# Nanobody contacts with the sulfurtransferase subunit TusB

Target, sulfurtransferase complex subunit TusB from Halobacteria: MLYLIDEPMADIGLRTAAGDPEAVVVLLQDGVYLTPEIDADLYAVEKDVAVRGVDLPTEIESVSYDAVVELIVENEVKNFA

Starting nanobody (VHH): QVQLVESGGGLVQPGGSLRLSCAASGSRHRPRLMGWYRQAPGEQRESVASMYQGGSTNYADSVKGRFTISRDNAKNTVALQMNSLKPEDTAVYYCHAENLAGSSNIHYWGQGTQVTVSS

Modelled complex:
């Protein structure tokens, strides 16, 4: 399951993702400020990271919006953004 | 550095079956896509079957109904069950994986395993 996470709904979104052993999480917009401590594959949108000046931890991979679109097409999506 | 380790190739008679297996190691994230390509002598490498992490599959028209791809995301493994094999399936089969990094898809390849279908 792909989880799109922005800050306003992040608590619900990340709690939902934590219950999914195959969770893929994309942090976008203000969600890139978060440092989730869940067992999931974590991505952050590189443009949102860059404009906010965020230093991503090593475990979060930076990805483009084009890569996010590919993930959306390839996965079942839950939107919390 | 991602490594792909293949197994299961060999010699089989027409109409027979083989199961290929591949394990991915060294990846921080589960591969977005895992699958199989094949290359016969003098031919270009072609996609055989692929499976996204989300479970969506693609098959080459020439193998539909005969081959089944499966994936264990917890173990980062992909398998190809090949039934009703034909001489035209003879090729080197390569395990393939893709990870995302920035705006790029990063491709990883196994060393290949020979499948020979002959009487």
């Amino acid at each position: 399951m792909l989880y799109l996470i922005d800050e306003p709904m992040a608590d619900i979104g990340l709690r939902t993702a934590a219950g999914d052993p195959e969770a893929v999480v994309v942090l976008l917009q203000d969600g890139v400020y978060l440092t989730p401590e869940i067992d999931a594959d974590l991505y952050a949108v590189e443009k949102d990271v860059a404009v906010r000046g965020v230093d991503l931890p090593t475990e979060i991979e930076s990805v483009s919006y084009d890569a996010v679109v590919e993930l959306i097409v390839e996965n079942e999506v839950k939107n919390f953004a | 550095q991602v490594q792909l380790v293949e197994s299961g190739g060999g010699l089989v008679q027409p109409g027979g079956s083989l199961r290929l297996s591949c394990a991915a190691s060294g990846s921080r994230h589960r591969p977005r896509l895992m699958g199989w390509y094949r290359q016969a002598p003098g031919e270009q490498r072609e996609s055989v079957a692929s499976m996204y992490q989300g479970g969506s599959t693609n098959y080459a028209d020439s193998v539909k109904g005969r081959f089944t791809i499966s994936r264990d995301n917890a173990k980062n493994t992909v398998a190809l069950q090949m039934n009703s094999l034909k001489p035209e399936d003879t090729a080197v089969y390569y395990c393939h994986a893709e990870n995302l990094a920035g705006s790029s898809n990063i491709h990883y390849w196994g060393q290949g395993t020979q499948v020979t279908v002959s009487s």

The target site spanned a helical face (A67, E70, L71, E74), several strands (including D41 to Y43 and E61 to V63) and nearby loops (E22, T58, E59, S64, N75). It combined many acidic side chains with a small hydrophobic patch.

Numbering is sequential along each chain, with no antibody scheme applied. However plausible they look, all structures and binding effects here were computed, not measured. Each trial was compared with the baseline, the best design up to that point. The first baseline was the starting nanobody, which could not be placed reliably on the target.

## The binder's CDR loops

In trial 1, R30→S + G102→L was predicted to weaken binding. The pair removed a positive charge from CDR1 and a flexible glycine from CDR3, but neither design had a dependable pose to explain the loss.

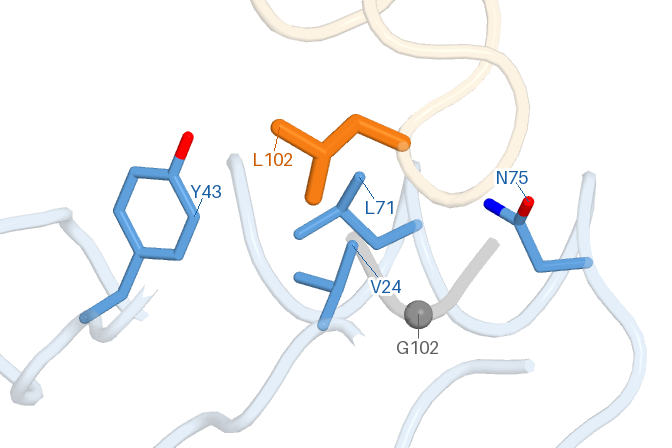
G102→L near target V24, Y43, L71 and N75, with the old binder laid onto the new pose; close-ups show old side chains gray, new ones orange and target residues blue. Here and below, any dashes link polar atoms that lie close in one sampled model; a bond that most other predictions lack is treated as absent in the text.

Trial 2, Y52→K in CDR2, left predicted binding about the same and was not kept. Lysine might suit an acidic target, but the placement stayed uncertain.

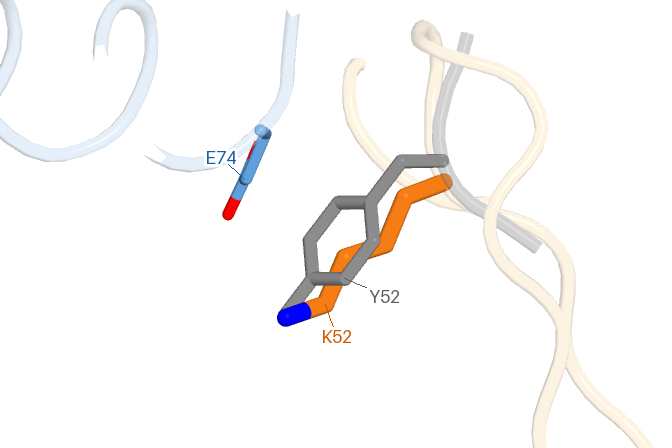
Y52→K near target E74.

A101→L, in trial 3, was predicted to weaken binding. This enlarged a CDR3 side chain, with no trustworthy contacts to show why that hurt.

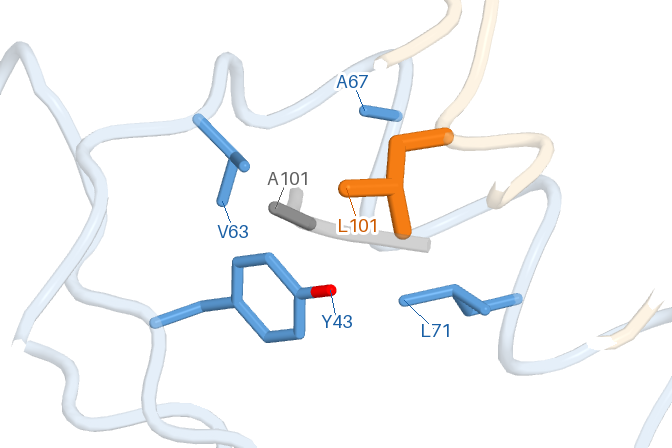
A101→L near target Y43, V63, A67 and L71, with the old binder laid onto the new pose.

Trial 4 combined R32→K + Y52→D and was predicted to weaken binding. Adding an acid against an acidic target could be unfavorable, but the pose was unresolved and the two effects could not be separated.

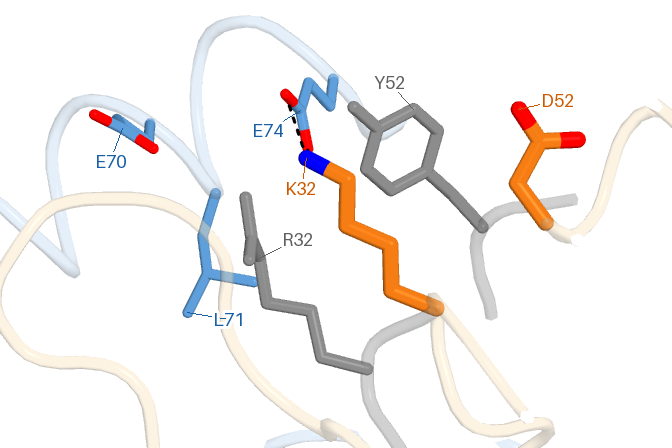
R32→K + Y52→D near target E70, L71 and E74.

In trial 5, Y52→K + G102→P was predicted to weaken binding. Since the lysine alone had been neutral, the backbone-restricting proline was the likelier cause, though no reliable pose supported this.

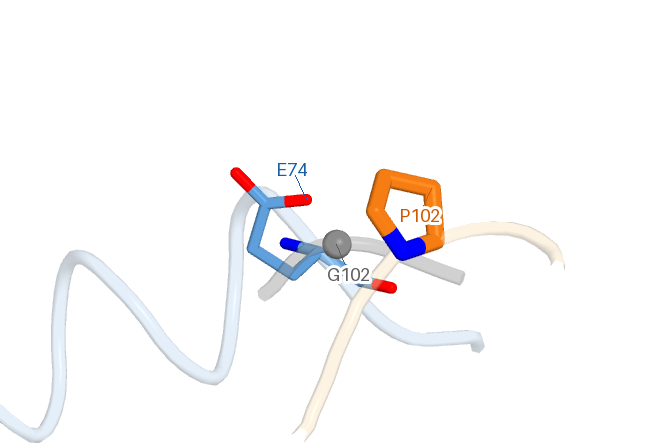
G102→P with target E74, the old binder laid onto the new pose.

R32→F + A101→S, in trial 6, was predicted to strengthen binding greatly and became the baseline. A credible pose emerged, with binder F32 against target E70, L71 and E74, and binder S101 grazing target E61 to S64 and A67. An aromatic ring plausibly suited the leucine and the nonpolar stems of the glutamates, although neither replacement was tried alone.

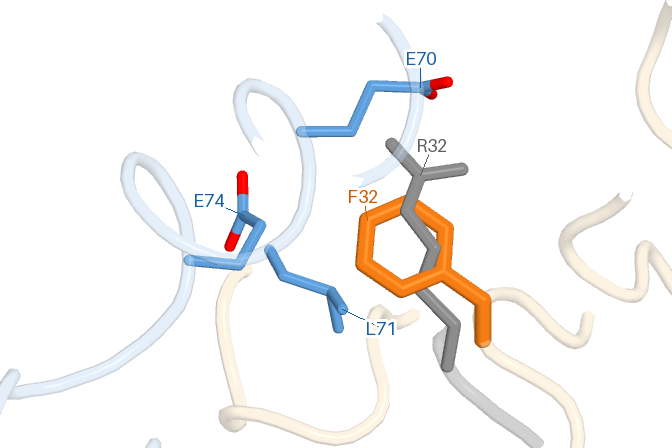
R32→F beside target E70, L71 and E74.

## The helix end and neighboring loops

Trial 7, S56→T, made no appreciable difference to predicted binding, so serine stayed. Both hydroxyl side chains hydrogen-bonded to target E74.

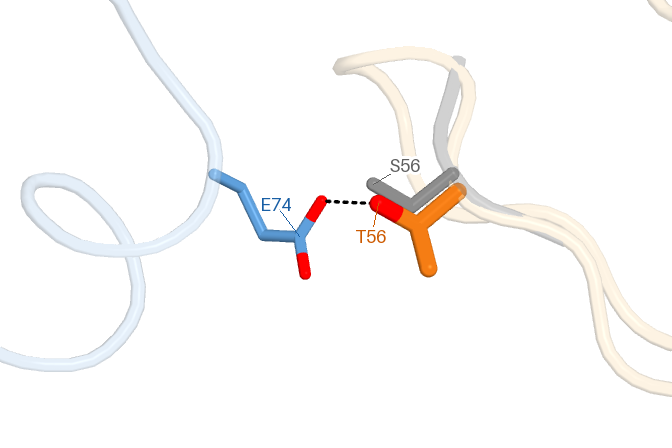
S56→T beside target E74.

In trial 8, R28→N + S101→V left predicted binding essentially unchanged and was set aside. Binder N28 kept the arginine's hydrogen bond to the target T58 backbone but lost its packing there, while V101 rested against target E61. New hydrogen bonds, from binder Q53 to target N75 and from the binder G102 backbone to target S62 and S64, brought no net benefit.

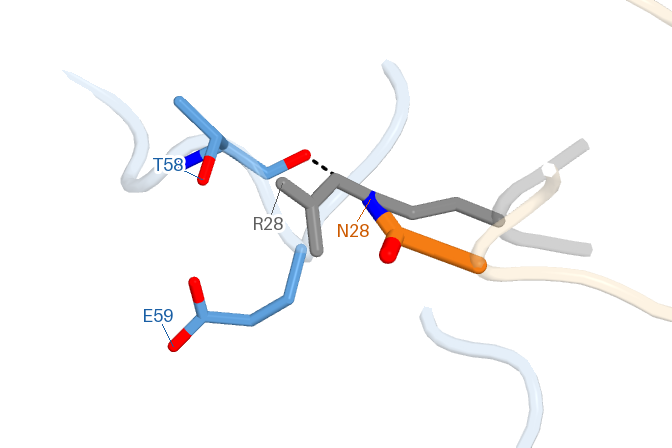
R28→N beside target T58 and E59.

Trial 9, G54→E, was predicted to weaken binding sharply. The glycine had lightly brushed target E74 and N75, and the variant could no longer be placed with confidence. Glutamate probably crowded this turn or repelled target E74.

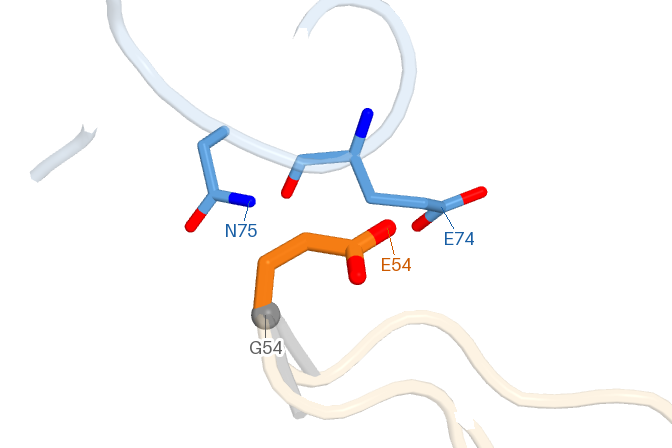
G54→E near target E74 and N75, with the variant laid onto the earlier design's pose.

## CDR3 along the target strand

G102→L, made alone in trial 10, was predicted to weaken binding. Leucine lay against target E46, S62 and V63, but the glycine's backbone hydrogen bond to target S64 disappeared. Together with the earlier leucine and proline variants, this suggested that the loop needed glycine's small size or backbone freedom.

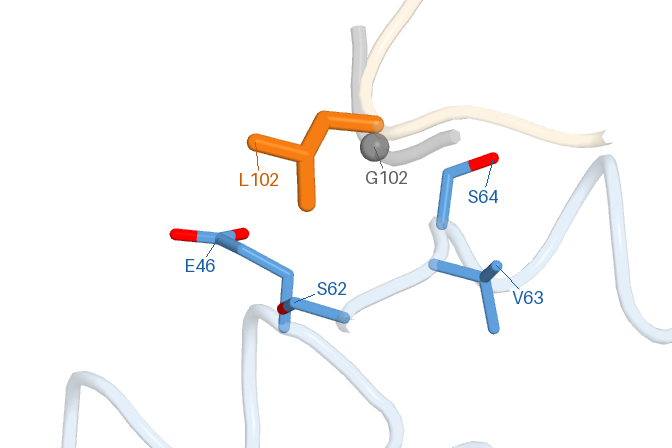
G102→L among target E46, S62, V63 and S64.

Trial 11, S101→Y, had little effect on predicted binding and was not adopted. Tyrosine traded serine's light contacts for packing on target E61. The binder G102 backbone paired with target S62 and S64, and binder S103 hydrogen-bonded to target E46. As with valine, added contacts did not add up to an improvement.

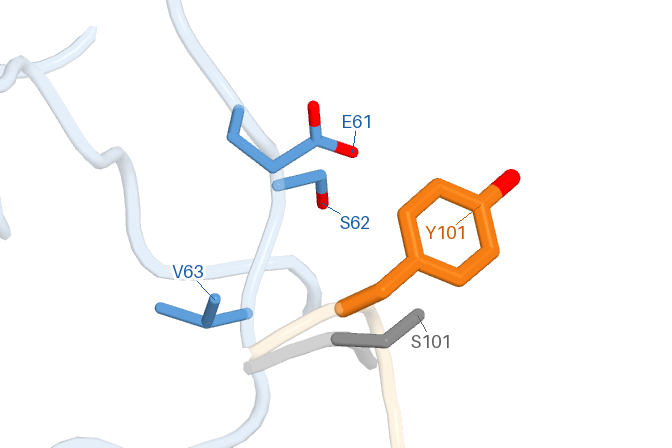
S101→Y beside target E61, S62 and V63.

In trial 12, Y52→D + S101→I was predicted to weaken binding severely, and the pose became unreliable. Binder Y52 had rested on target E74, so aspartate probably brought like charges together. The tolerance of valine and tyrosine at 101 also pointed toward the aspartate, but isoleucine could not be cleared.

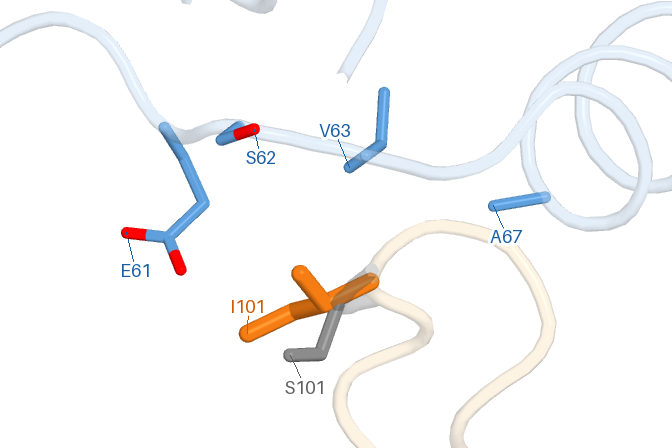
S101→I near target E61, S62, V63 and A67, with the variant laid onto the earlier design's pose.

## The helical face

Y52→K returned in trial 13, where it was predicted to strengthen binding and entered the baseline. Lysine lay against target E74 as tyrosine had, and the backbone of binder G54, G55 and S56 gained hydrogen bonds to that glutamate. Its positive charge may have helped settle the turn around the acid, although no salt bridge appeared. Its neutrality in trial 2 suggested that the benefit depended on an established pose.

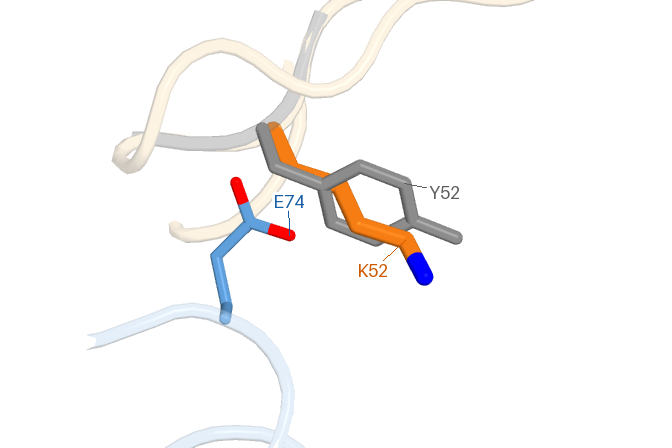
Y52→K beside target E74.

Trial 14, L100→Y, was predicted to weaken binding. Tyrosine kept leucine's contacts with target A67 and L71, reached target Y43 and V63, and hydrogen-bonded to target E70. The rest of CDR3 rearranged: binder S101 exchanged its backbone pairing with target S64 for a bond to target E61, G102 bonded differently to target S64, and S103 bonded to target E46. The larger ring may have pushed the loop out of a better fit.

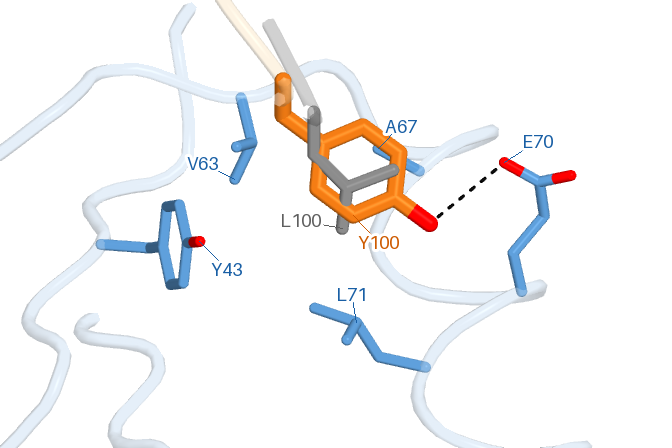
L100→Y among target Y43, V63, A67, E70 and L71.

## CDR1 and the acidic strands

With R28→Y in trial 15, predicted binding held roughly steady and the baseline stood. Either side chain lay against target T58 and E59. Binder H29 gained a hydrogen bond to the target E59 backbone and contact with target E61, and binder R30 formed a salt bridge with target E22, without an overall gain.

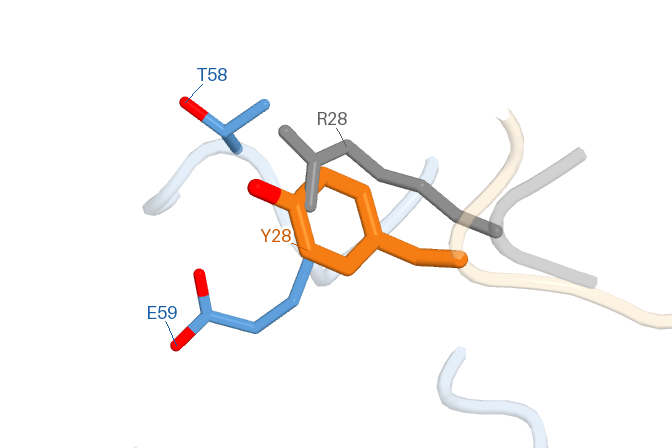
R28→Y beside target T58 and E59.

In trial 16, H29→V was predicted to strengthen binding and was kept. Histidine had contacted target D41, L42 and Y43 and hydrogen-bonded to the L42 backbone. Valine gave up that bond and nestled against target D41, Y43 and E61, while binder R28 gained a salt bridge with target E61. The compact side chain may have let CDR1 seat more favorably.

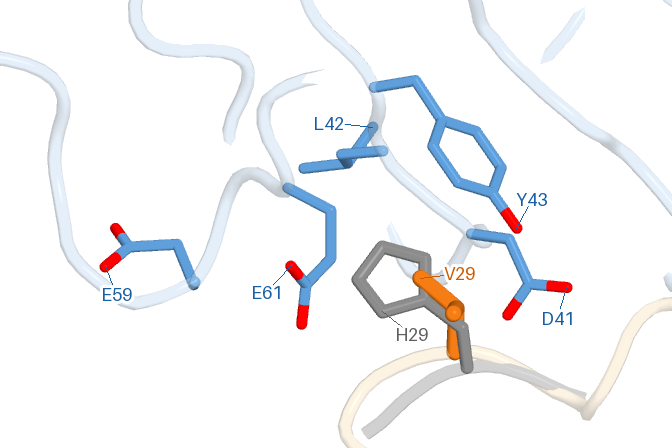
H29→V among target D41, L42, Y43, E59 and E61.

## The whole interface

The best design carried H29→V + R32→F + Y52→K + A101→S. It was predicted to bind far more strongly than the start, with moderate confidence in its interface.

Final nanobody: QVQLVESGGGLVQPGGSLRLSCAASGSRVRPFLMGWYRQAPGEQRESVASMKQGGSTNYADSVKGRFTISRDNAKNTVALQMNSLKPEDTAVYYCHAENLSGSSNIHYWGQGTQVTVSS

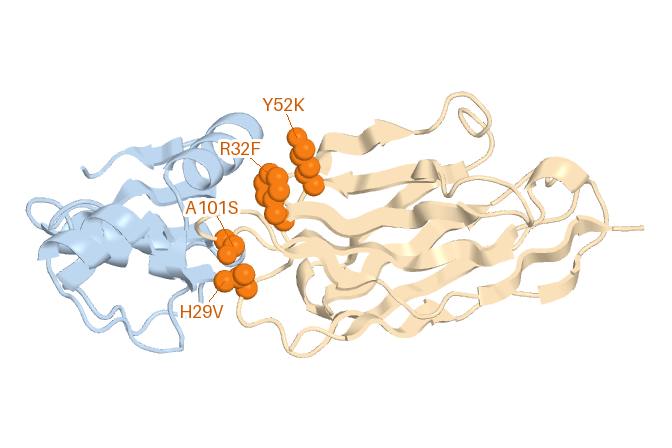
The final complex, with the target pale blue, the binder pale orange and side chains that differ from the start as orange spheres.

The predictions favored hydrophobic side chains against the target helix: phenylalanine at binder 32, introduced together with S101, and leucine rather than tyrosine at 100. Around target E74 they favored lysine at binder 52, glycine at 54 and serine or threonine at 56, with backbone hydrogen bonds from the CDR2 turn.

Along the strands they favored compact valine at binder 29 and glycine at 102, where the CDR3 backbone met target S64. Binder R28 and R30 ended in salt bridges with target E61 and D41, although position 28 had earlier tolerated asparagine and tyrosine. Position 101 accepted serine, valine or tyrosine once a pose was established.

The predictions argued against acids at binder 52 or 54, leucine or proline at 102, and extra bulk at 100. Binder E98 remained close to the like-charged target E70, a possible liability that no trial examined.